Shaping a nanobody against a BrnT-like toxin

The target is a BrnT-like toxin from Loccivirinae, possibly one domain of the full protein.

Target sequence: MREKLYHREIGFPAGFRPPRDLVMVSYSDHALNAAKDDRYGDMHLPPRMRLSDFDVIEIGVIGNRVSKILFRGELDDERDLCIVLIPNGRGPWKCKTVWINIRTDAHNTLNVAKYERV

The site is built largely from strands and neighbouring loops. The binder is a nanobody of 118 residues, numbered sequentially rather than by an antibody scheme.

Starting sequence: EVQLQESGGGLVQAGGSLRLSCAASGSILNALLMGWYRQAPGKQREVVAVITRGGRTNYVDSVKGRFTISRDNAKNTVYLQMNSLKPEDTAVYYCNVLQATLDFKLEWGKGTLVTVSS

Here is the predicted structure of the unmutated complex.
């Protein structure tokens, strides 16, 4: 039994139908290490995210498919979580990378769509 | 899944106003992101304005203070109010939607031409 996969969260109960904007997040060892080693302190990464609670900062697009989404949302009183997710339908979305921005640090907020060259 | 149709384009003198509408053939209640993009002749398509499911908006710097994006979920319609128009705003304007569906792809409208004369 793989109950101790430390970069995966236990899923929703059988038969539960989460809101459409609530996703589980799967973290690689690299992403977990980045979270612990960030210059702005370690962070507890969310095992699930309500997407409407985060700002979409950037999306990557291949054809009509979103290949990645950069989200930014509150981590605590002074820090924001920046997280790049790969959409995966109702399965766990894979976290490509994370970092912390201090709340007051600007991020280009309208780089919402990048059309990736195939 | 959702078909989009823009309207409200046309010829307008500099300093004038136009309101673009984007009617969706189905519900946009669960759209993660909706936006207006534009493409001038010989240029790449660029983002103009976006609105999230929660109503948070962002704009390209060149239109801040002049353009306003809004959405009416009951009418399945998104709007772009364009004030203080300039010749450099001349372009074909497209709306799009990112649905929170399993494939997470962008749906695009057919476009509406806006021409701003000097």
């Amino acid at each position: 039994m793989r109950e101790k996969l430390y970069h995966r969260e236990i899923g929703f109960p059988a038969g539960f139908r989460p809101p459409r904007d609530l996703v589980m997040v799967s973290y690689s060892d690299h992403a977990l290490n980045a979270a612990k080693d960030d210059r702005y302190g370690d962070m507890h990464l969310p095992p699930r995210m309500r997407l409407s609670d985060f700002d979409v900062i950037e999306i990557g697009v291949i054809g009509n498919r979103v290949s990645k989404i950069l989200f930014r949302g509150e981590l605590d009183d002074e820090r924001d979580l920046c997280i790049v997710l790969i959409p995966n339908g109702r399965g766990p979305w894979k976290c490509k990378t994370v970092w912390i921005n201090i709340r007051t640090d600007a991020h280009n907020t309208l780089n919402v769509a990048k059309y990736e060259r195939v | 899944e959702v078909q989009l149709q823009e309207s409200g384009g046309g010829l307008v003198q500099a300093g004038g106003s136009l309101r673009l509408s984007c009617a969706a053939s189905g519900s946009i209640l669960n759209a993660l992101l909706m936006g207006w993009y534009r493409q001038a002749p010989g240029k790449q398509r660029e983002v103009v304005a976006v609105i999230t499911r929660g109503g948070r908006t962002n704009y390209v710097d060149s239109v801040k203070g002049r353009f306003t994006i809004s959405r009416d979920n009951a009418k399945n319609t998104v709007y772009l109010q364009m004030n203080s128009l300039k010749p450099e705003d001349t372009a074909v304007y497209y709306c799009n939607v990112l649905q929170a569906t399993l494939d997470f792809k962008l749906e695009w409208g057919k476009g509406t031409l806006v021409t701003v004369s000097s």

At the outset, its CDR3 loop lies against the target's Val66, Pro87 and Trp93, CDR2 reaches Ser52 and Asp55, and the framework meets Tyr115. All structures and binding outcomes here are computed, not measured. Each variant is compared with the baseline, the best design so far. Swapped residues always belong to the binder, and the residues they touch to the target.

In CDR3, Phe104 rests against Val66, Pro87 and Trp93. Would swapping phenylalanine 104 to tyrosine give a better binder?

Result: No, a worse one is predicted, with no reliable placement on the target. The added hydroxyl may be hard to accommodate among these nonpolar side chains.

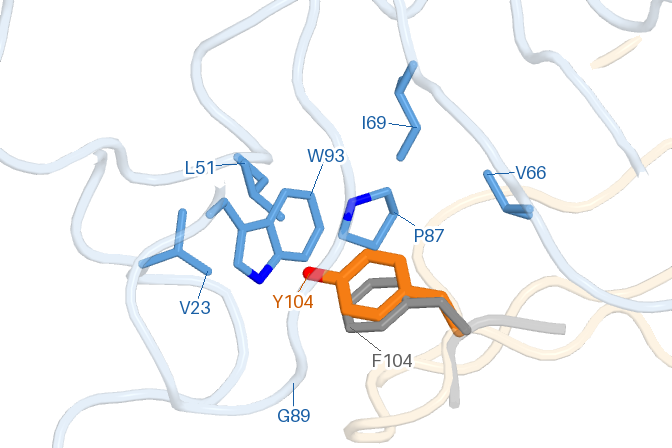
Phenylalanine 104 to tyrosine near Val66, Pro87 and Trp93, with the old side chain gray, the new one orange and target residues blue. Each close-up shows one of several predicted models, with close polar atoms joined by dashes; the text follows the consensus of the predictions, so the two can differ.

Also in CDR3, Leu98 touches Val66, while Leu102 lies against Gly89 and Arg90. How does a variant taking leucine 98 to proline and leucine 102 to aspartate compare?

Result: It is predicted to bind more weakly, and its position is uncertain. Both swaps remove a leucine's greasy contact, and proline also constrains the backbone, so either could be responsible.

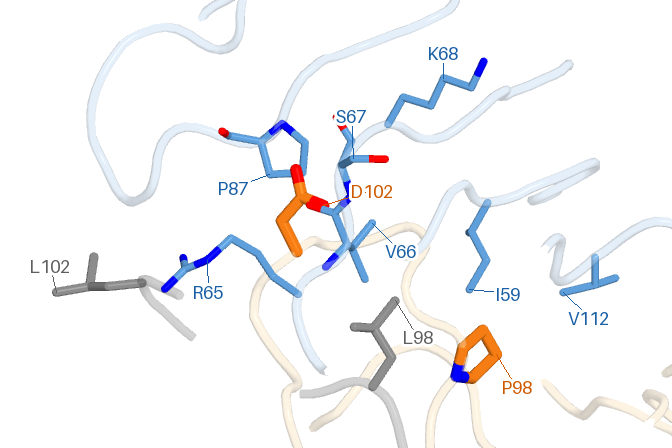
Leucine 98 to proline and leucine 102 to aspartate, with the target's Val66 and Pro87.

Beside Phe104 and its nonpolar patch, Lys105 just grazes Asn64. Do phenylalanine 104 to methionine and lysine 105 to glutamine improve binding?

Result: Yes, predicted binding rises sharply, and this becomes the baseline. Met104 keeps the old contacts and adds a backbone hydrogen bond with Val66. Gln105 rests on Asn64 and hydrogen-bonds to Arg65. Elsewhere, the binder's Leu32 gains contact with Phe71, its Thr52 with Asp55, and its Arg56 with Ile57. Flexible methionine may let the loop settle more closely than a rigid ring does, though the two swaps share the credit.

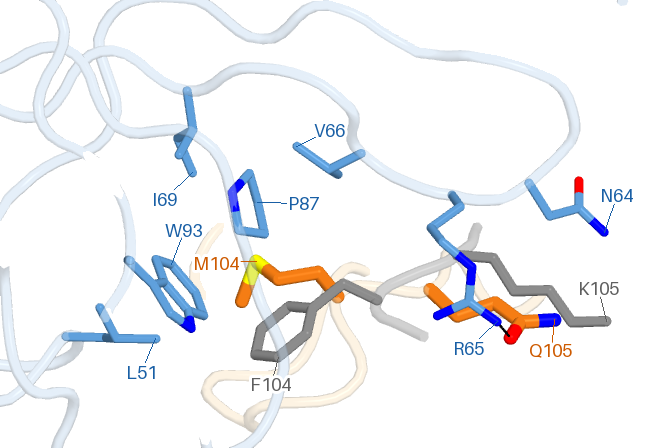
Phenylalanine 104 to methionine and lysine 105 to glutamine, with the target's Asn64, Arg65, Val66 and Trp93.

In CDR2, Asn58 hydrogen-bonds to the backbone of Leu110 and touches Leu110 and Val112. Leu98 still meets Val66. Would asparagine 58 to isoleucine with leucine 98 to methionine make a better binder?

Result: No, the prediction is much worse, with no dependable binding arrangement. Isoleucine's side chain cannot make the hydrogen bond, and methionine changes the shape facing Val66. Either may matter.

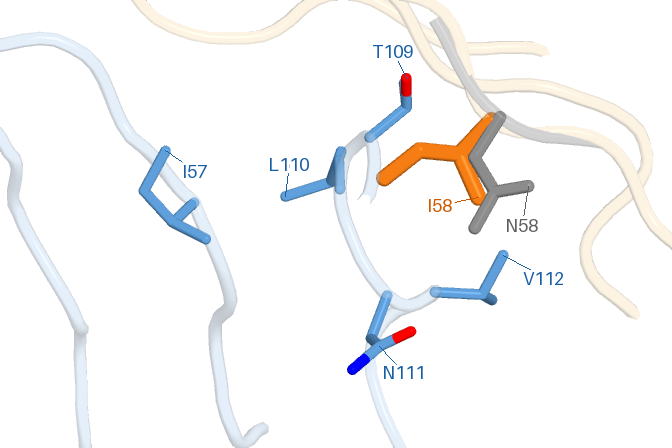
Asparagine 58 to isoleucine, with the target's Leu110 and Val112.

Arg56 in CDR2 forms a salt bridge with Asp55 and leans on Ile57, close to the like-charged Arg72. Leu106 in CDR3 touches Val61 and shares a backbone hydrogen bond with Asn64. How does arginine 56 to isoleucine with leucine 106 to valine fare?

Result: Modelled binding is weaker, and the nanobody sits differently. Val106 retains both partners, but Ile56 now touches Pro13. Losing the salt bridge may release CDR2, although neither swap is tested alone.

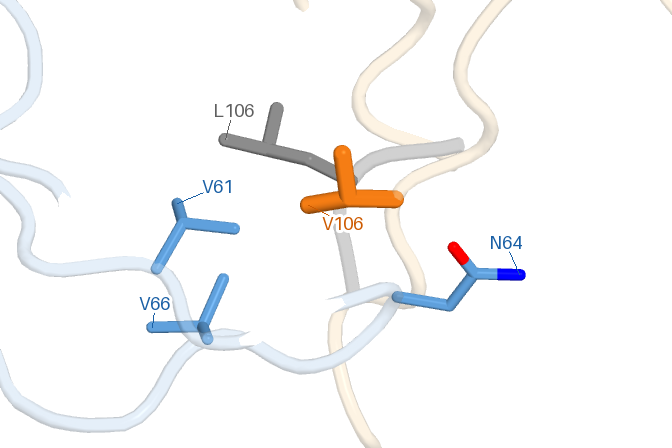
Leucine 106 to valine, with the target's Val61, Asn64 and Val66.

In CDR1, Leu33 contacts Ile59 and Leu110, while Arg56 pairs with Asp55. Do leucine 33 to serine and arginine 56 to lysine help?

Result: No, predicted binding falls steeply, and no convincing pose emerges. Serine gives up nonpolar bulk, while lysine keeps the charge but lacks arginine's broad hydrogen-bonding tip. Both could contribute.

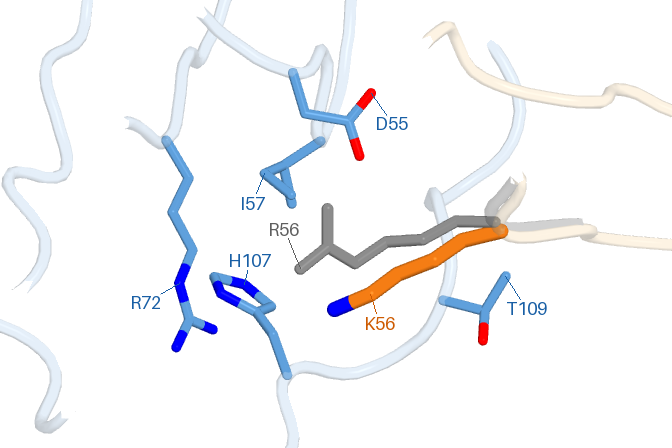
Arginine 56 to lysine, with the target's Asp55, Ile57 and Arg72.

Leu98 lies against Val66. Would leucine 98 to arginine, on its own, give a better binder?

Result: No, a far worse one is expected, with no trustworthy placement. A long, charged side chain probably fits poorly against this nonpolar spot.

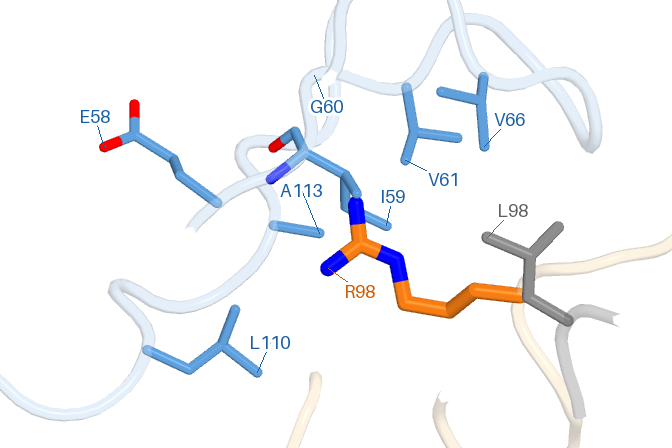
Leucine 98 to arginine, with the target's Ile59, Val61 and Val66.

Leu33 touches Ile59 and Leu110, and the backbone of Gly54 in CDR2 hydrogen-bonds to Asp55. How does leucine 33 to isoleucine with glycine 54 to asparagine compare?

Result: It is predicted to bind about as well, so the baseline stays. Ile33 meets Val56 and Ile59, Asn54 touches Asp55 without the hydrogen bond, and the binder's Leu32 loses contact with Leu51. The gains and losses may cancel.

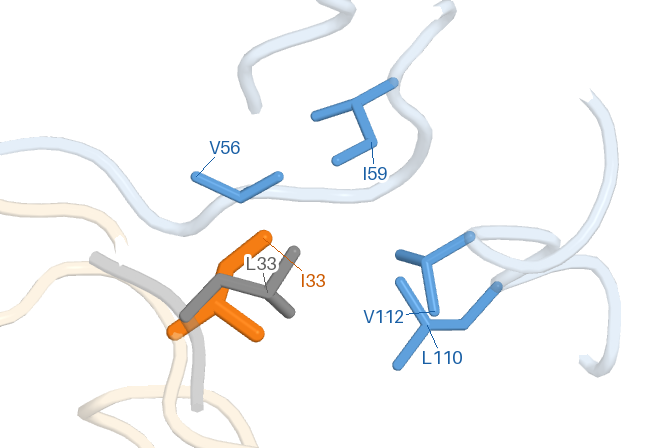
Leucine 33 to isoleucine, with the target's Val56, Ile59 and Leu110.

Leu102 now spans Asp21, Val23, Gly89 and Arg90, and the backbone of its CDR3 neighbour Asp103 hydrogen-bonds to Arg65. Do leucine 102 to proline and aspartate 103 to isoleucine strengthen binding?

Result: No, computed binding is far weaker, and the pose is unresolved. Proline may bend the loop while also removing leucine's broad contact, but the pair cannot establish that.

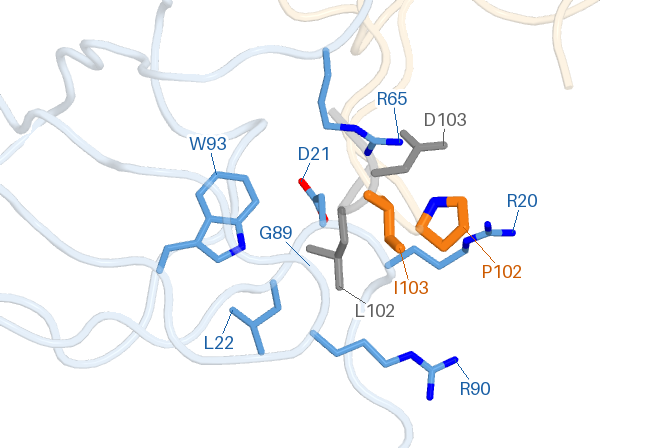
Leucine 102 to proline and aspartate 103 to isoleucine, with the target's Asp21, Arg65 and Arg90.

Consider Leu98 and its partner Val66 again. Would leucine 98 to tyrosine make a better binder?

Result: No, a much worse one is predicted, without a credible position on the target. The ring may be too bulky, suggesting that shape matters here as well as charge.

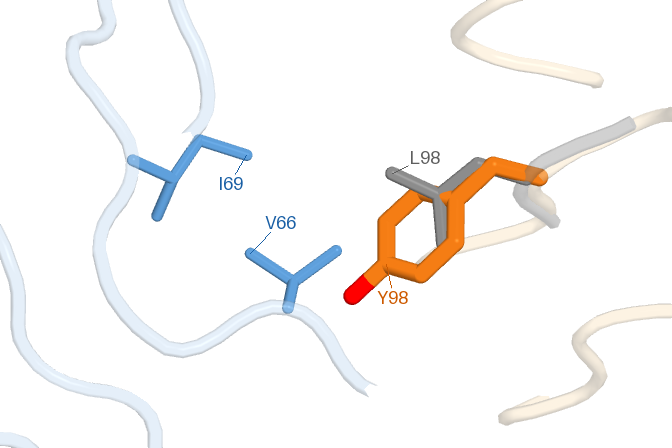
Leucine 98 to tyrosine, with the target's Val66 and Ile69.

Val50 in CDR2 touches Leu110, and Asp103 has its backbone bond to Arg65. How does valine 50 to isoleucine with aspartate 103 to isoleucine perform?

Result: Predicted binding is about level, and neither swap is kept. Ile50 reaches both Leu110 and Val112, while Ile103 makes no lasting contact. Since Ile103 is tolerated here, proline 102 looks the likelier cause of the earlier loss.

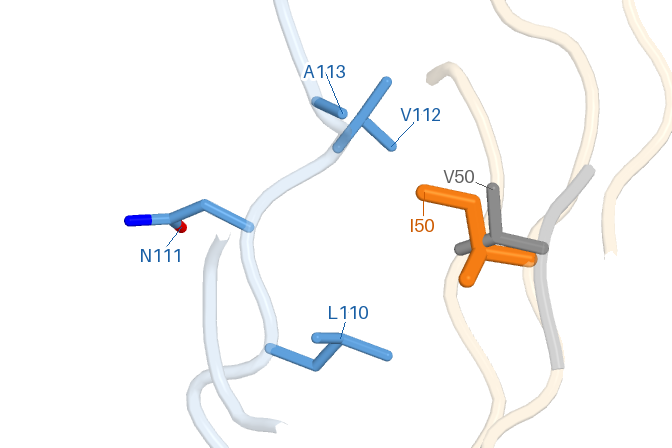
Valine 50 to isoleucine, with the target's Leu110 and Val112.

In CDR3, Ala100 only brushes Arg20, Asp21 and Ser52, while Gln105 touches Asn64 and hydrogen-bonds to Arg65. Do alanine 100 to proline and glutamine 105 to lysine raise binding?

Result: No, it is expected to stay about the same, and the baseline stands. Pro100 rests on Asp21 and Lys105 on Arg65. That lysine can return suggests Met104 supplied much of the earlier gain, unless Pro100 is compensating.

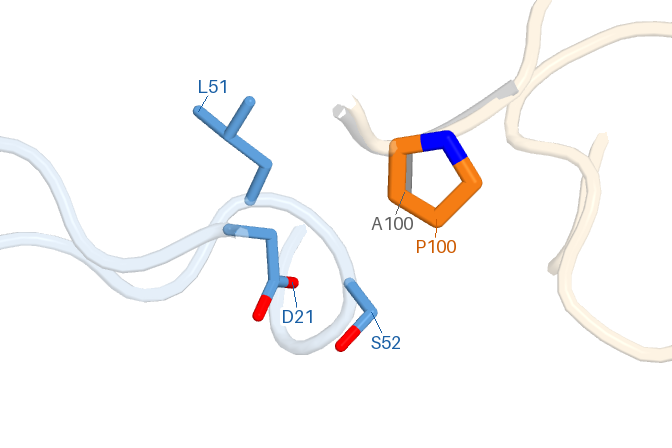
Alanine 100 to proline, with the target's Asp21, Leu51 and Ser52.

Asn58 bonds to the backbone of Leu110, and Leu98 sits on Val66. Would asparagine 58 to leucine with leucine 98 to glutamine give a better binder?

Result: No, it is modelled as far worse, with no reliable pose. One swap removes a hydrogen-bonding group and the other puts a polar group at a nonpolar contact, so both are plausible causes.

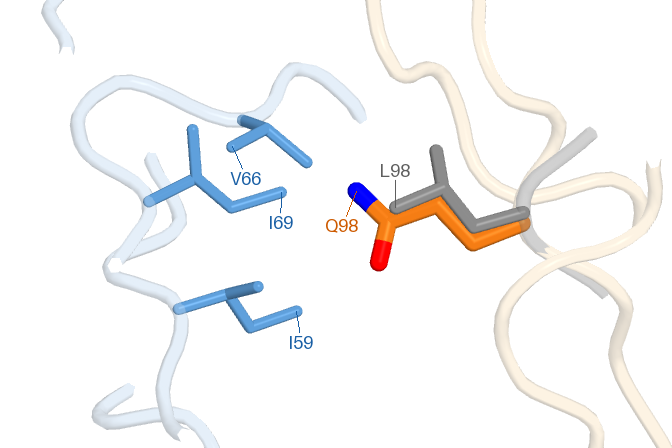
Leucine 98 to glutamine, with the target's Ile59, Val66 and Ile69.

Leu32 in CDR1 nestles against Leu51, Val56 and Phe71, and Gly54 bonds through its backbone to Asp55. How does leucine 32 to proline with glycine 54 to aspartate compare?

Result: It is predicted to bind much more weakly, in a different pose. Pro32 meets Phe16, and Asp54 finds no stable partner. Repulsion from Asp55 and the loss of leucine's nonpolar contacts could each displace the binder.

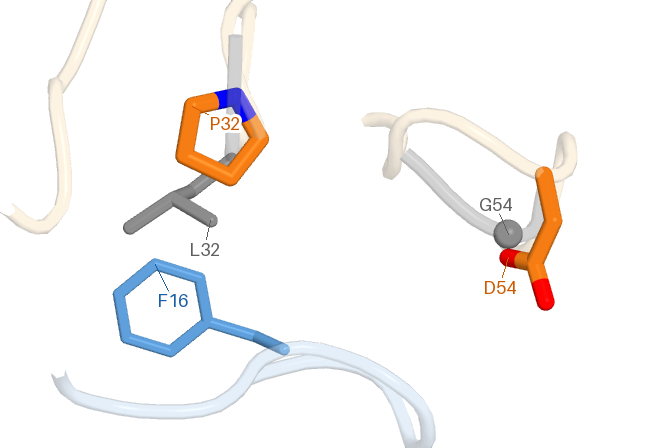
Leucine 32 to proline and glycine 54 to aspartate, with the target's Phe16.

Thr57 in CDR2 has no persistent contact with the target. Does threonine 57 to isoleucine improve binding?

Result: Yes, predicted binding goes up, and this variant becomes the baseline. Ile57 makes no persistent contact either, so contacts do not explain the gain. It might steady the stretch between the binder's Arg56 and Asn58.

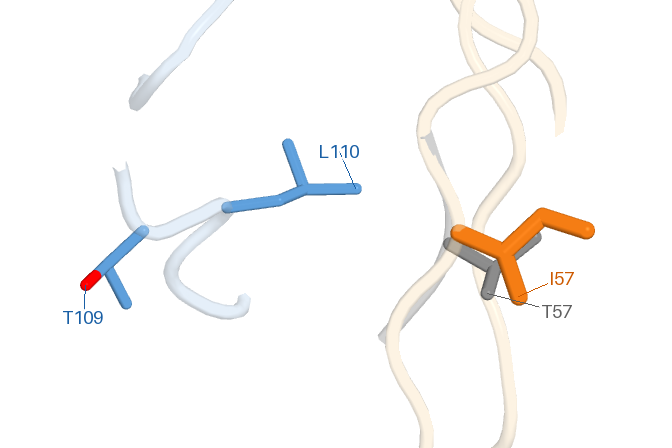
Threonine 57 to isoleucine, with the target's Thr109 and Leu110.

Leu32 now touches Leu51 and Phe71, and Arg56 keeps its salt bridge with Asp55. Would leucine 32 to isoleucine with arginine 56 to phenylalanine make a better binder?

Result: No, a worse one is predicted. Ile32 meets Val56 and Phe71, and Phe56 lies on Asp55 and the target's Ile57. The binder's Ala100 gains contact with Leu51 and Ser52, and its Leu102 trades contact with Asp21 for a backbone bond with Arg20. These additions may not repay the lost salt bridge, though Ile32 could also contribute.

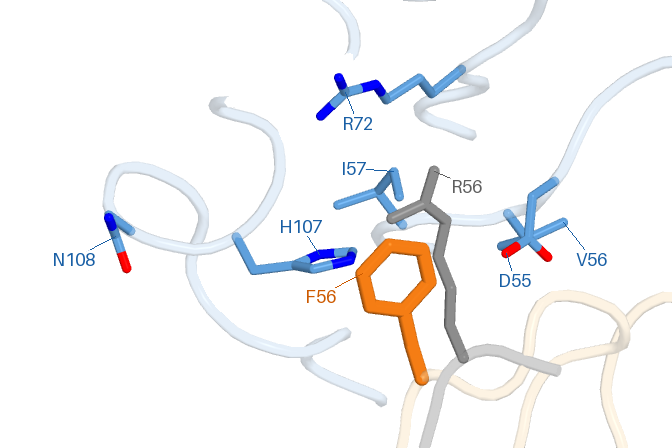
Arginine 56 to phenylalanine, with the target's Asp55, Ile57 and Arg72.

In this baseline, Leu33 only skims Ile59. How does leucine 33 to tryptophan compare?

Result: Its computed binding is weaker. Trp33 reaches Val56, Ile59 and Tyr115, and the binder's Arg56 presses closer to Asp55. More contact is not necessarily a better fit, and the large ring may crowd the interface.

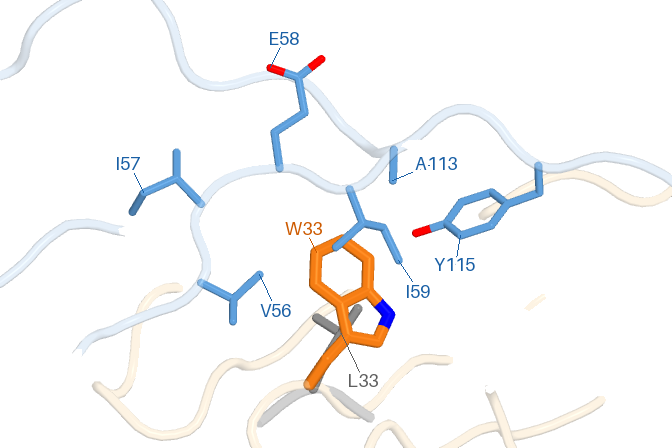
Leucine 33 to tryptophan, with the target's Val56, Ile59 and Tyr115.

Thr52 in CDR2 hydrogen-bonds to Asp55 and touches Leu110, while Leu98 meets Val66. Do threonine 52 to tyrosine and leucine 98 to valine help?

Result: No, predicted binding drops a long way, and the placement is uncertain. Tyrosine may be too large for threonine's space, and valine too short to replace leucine.

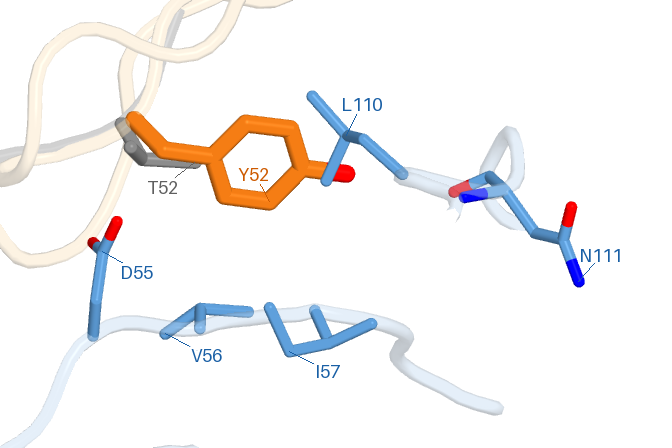
Threonine 52 to tyrosine, with the target's Asp55 and Leu110.

The best design overall carries phenylalanine 104 to methionine, lysine 105 to glutamine and threonine 57 to isoleucine. It is predicted to bind far better than the start, with moderate confidence in its interface.

Final sequence: EVQLQESGGGLVQAGGSLRLSCAASGSILNALLMGWYRQAPGKQREVVAVITRGGRINYVDSVKGRFTISRDNAKNTVYLQMNSLKPEDTAVYYCNVLQATLDMQLEWGKGTLVTVSS

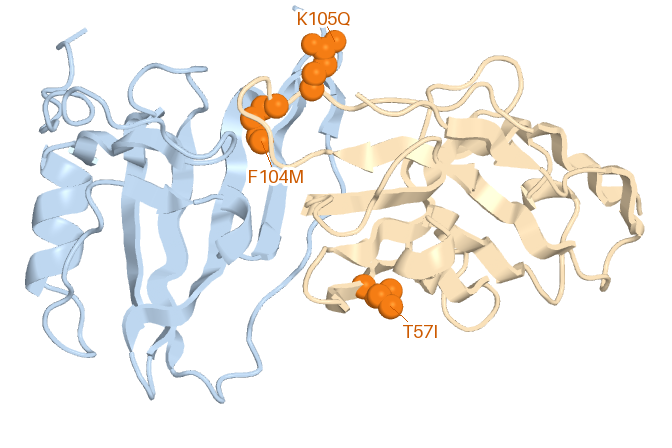
The final complex, with the target pale blue, the binder pale orange and the side chains that differ from the start as orange spheres.

What does this target want from a binder? The predictions favor fitted nonpolar side chains in CDR3: methionine at 104 against Pro87 and Trp93, leucine at 102 by Gly89 and Arg90, and leucine at 98 against Val66. Every variant replacing Leu98 fares worse, although only arginine and tyrosine are tested alone. Backbone bonds from the binder's 104 and 106 to Val66 and Asn64 complete this side, while 100, 103 and 105 appear more forgiving.

In CDR2, the predictions favor Thr52, Gly54 and Arg56 around the target's Asp55, and Asn58 bonding to Leu110, though this evidence comes from paired swaps. They also favor isoleucine at 57, for reasons unclear, and medium-sized nonpolar residues at 32 and 33 in CDR1. They argue against tyrosine at 104, a ring or positive charge at 98, and tryptophan at 33, and more tentatively against proline at 32 or 102 and a negative charge facing Asp55.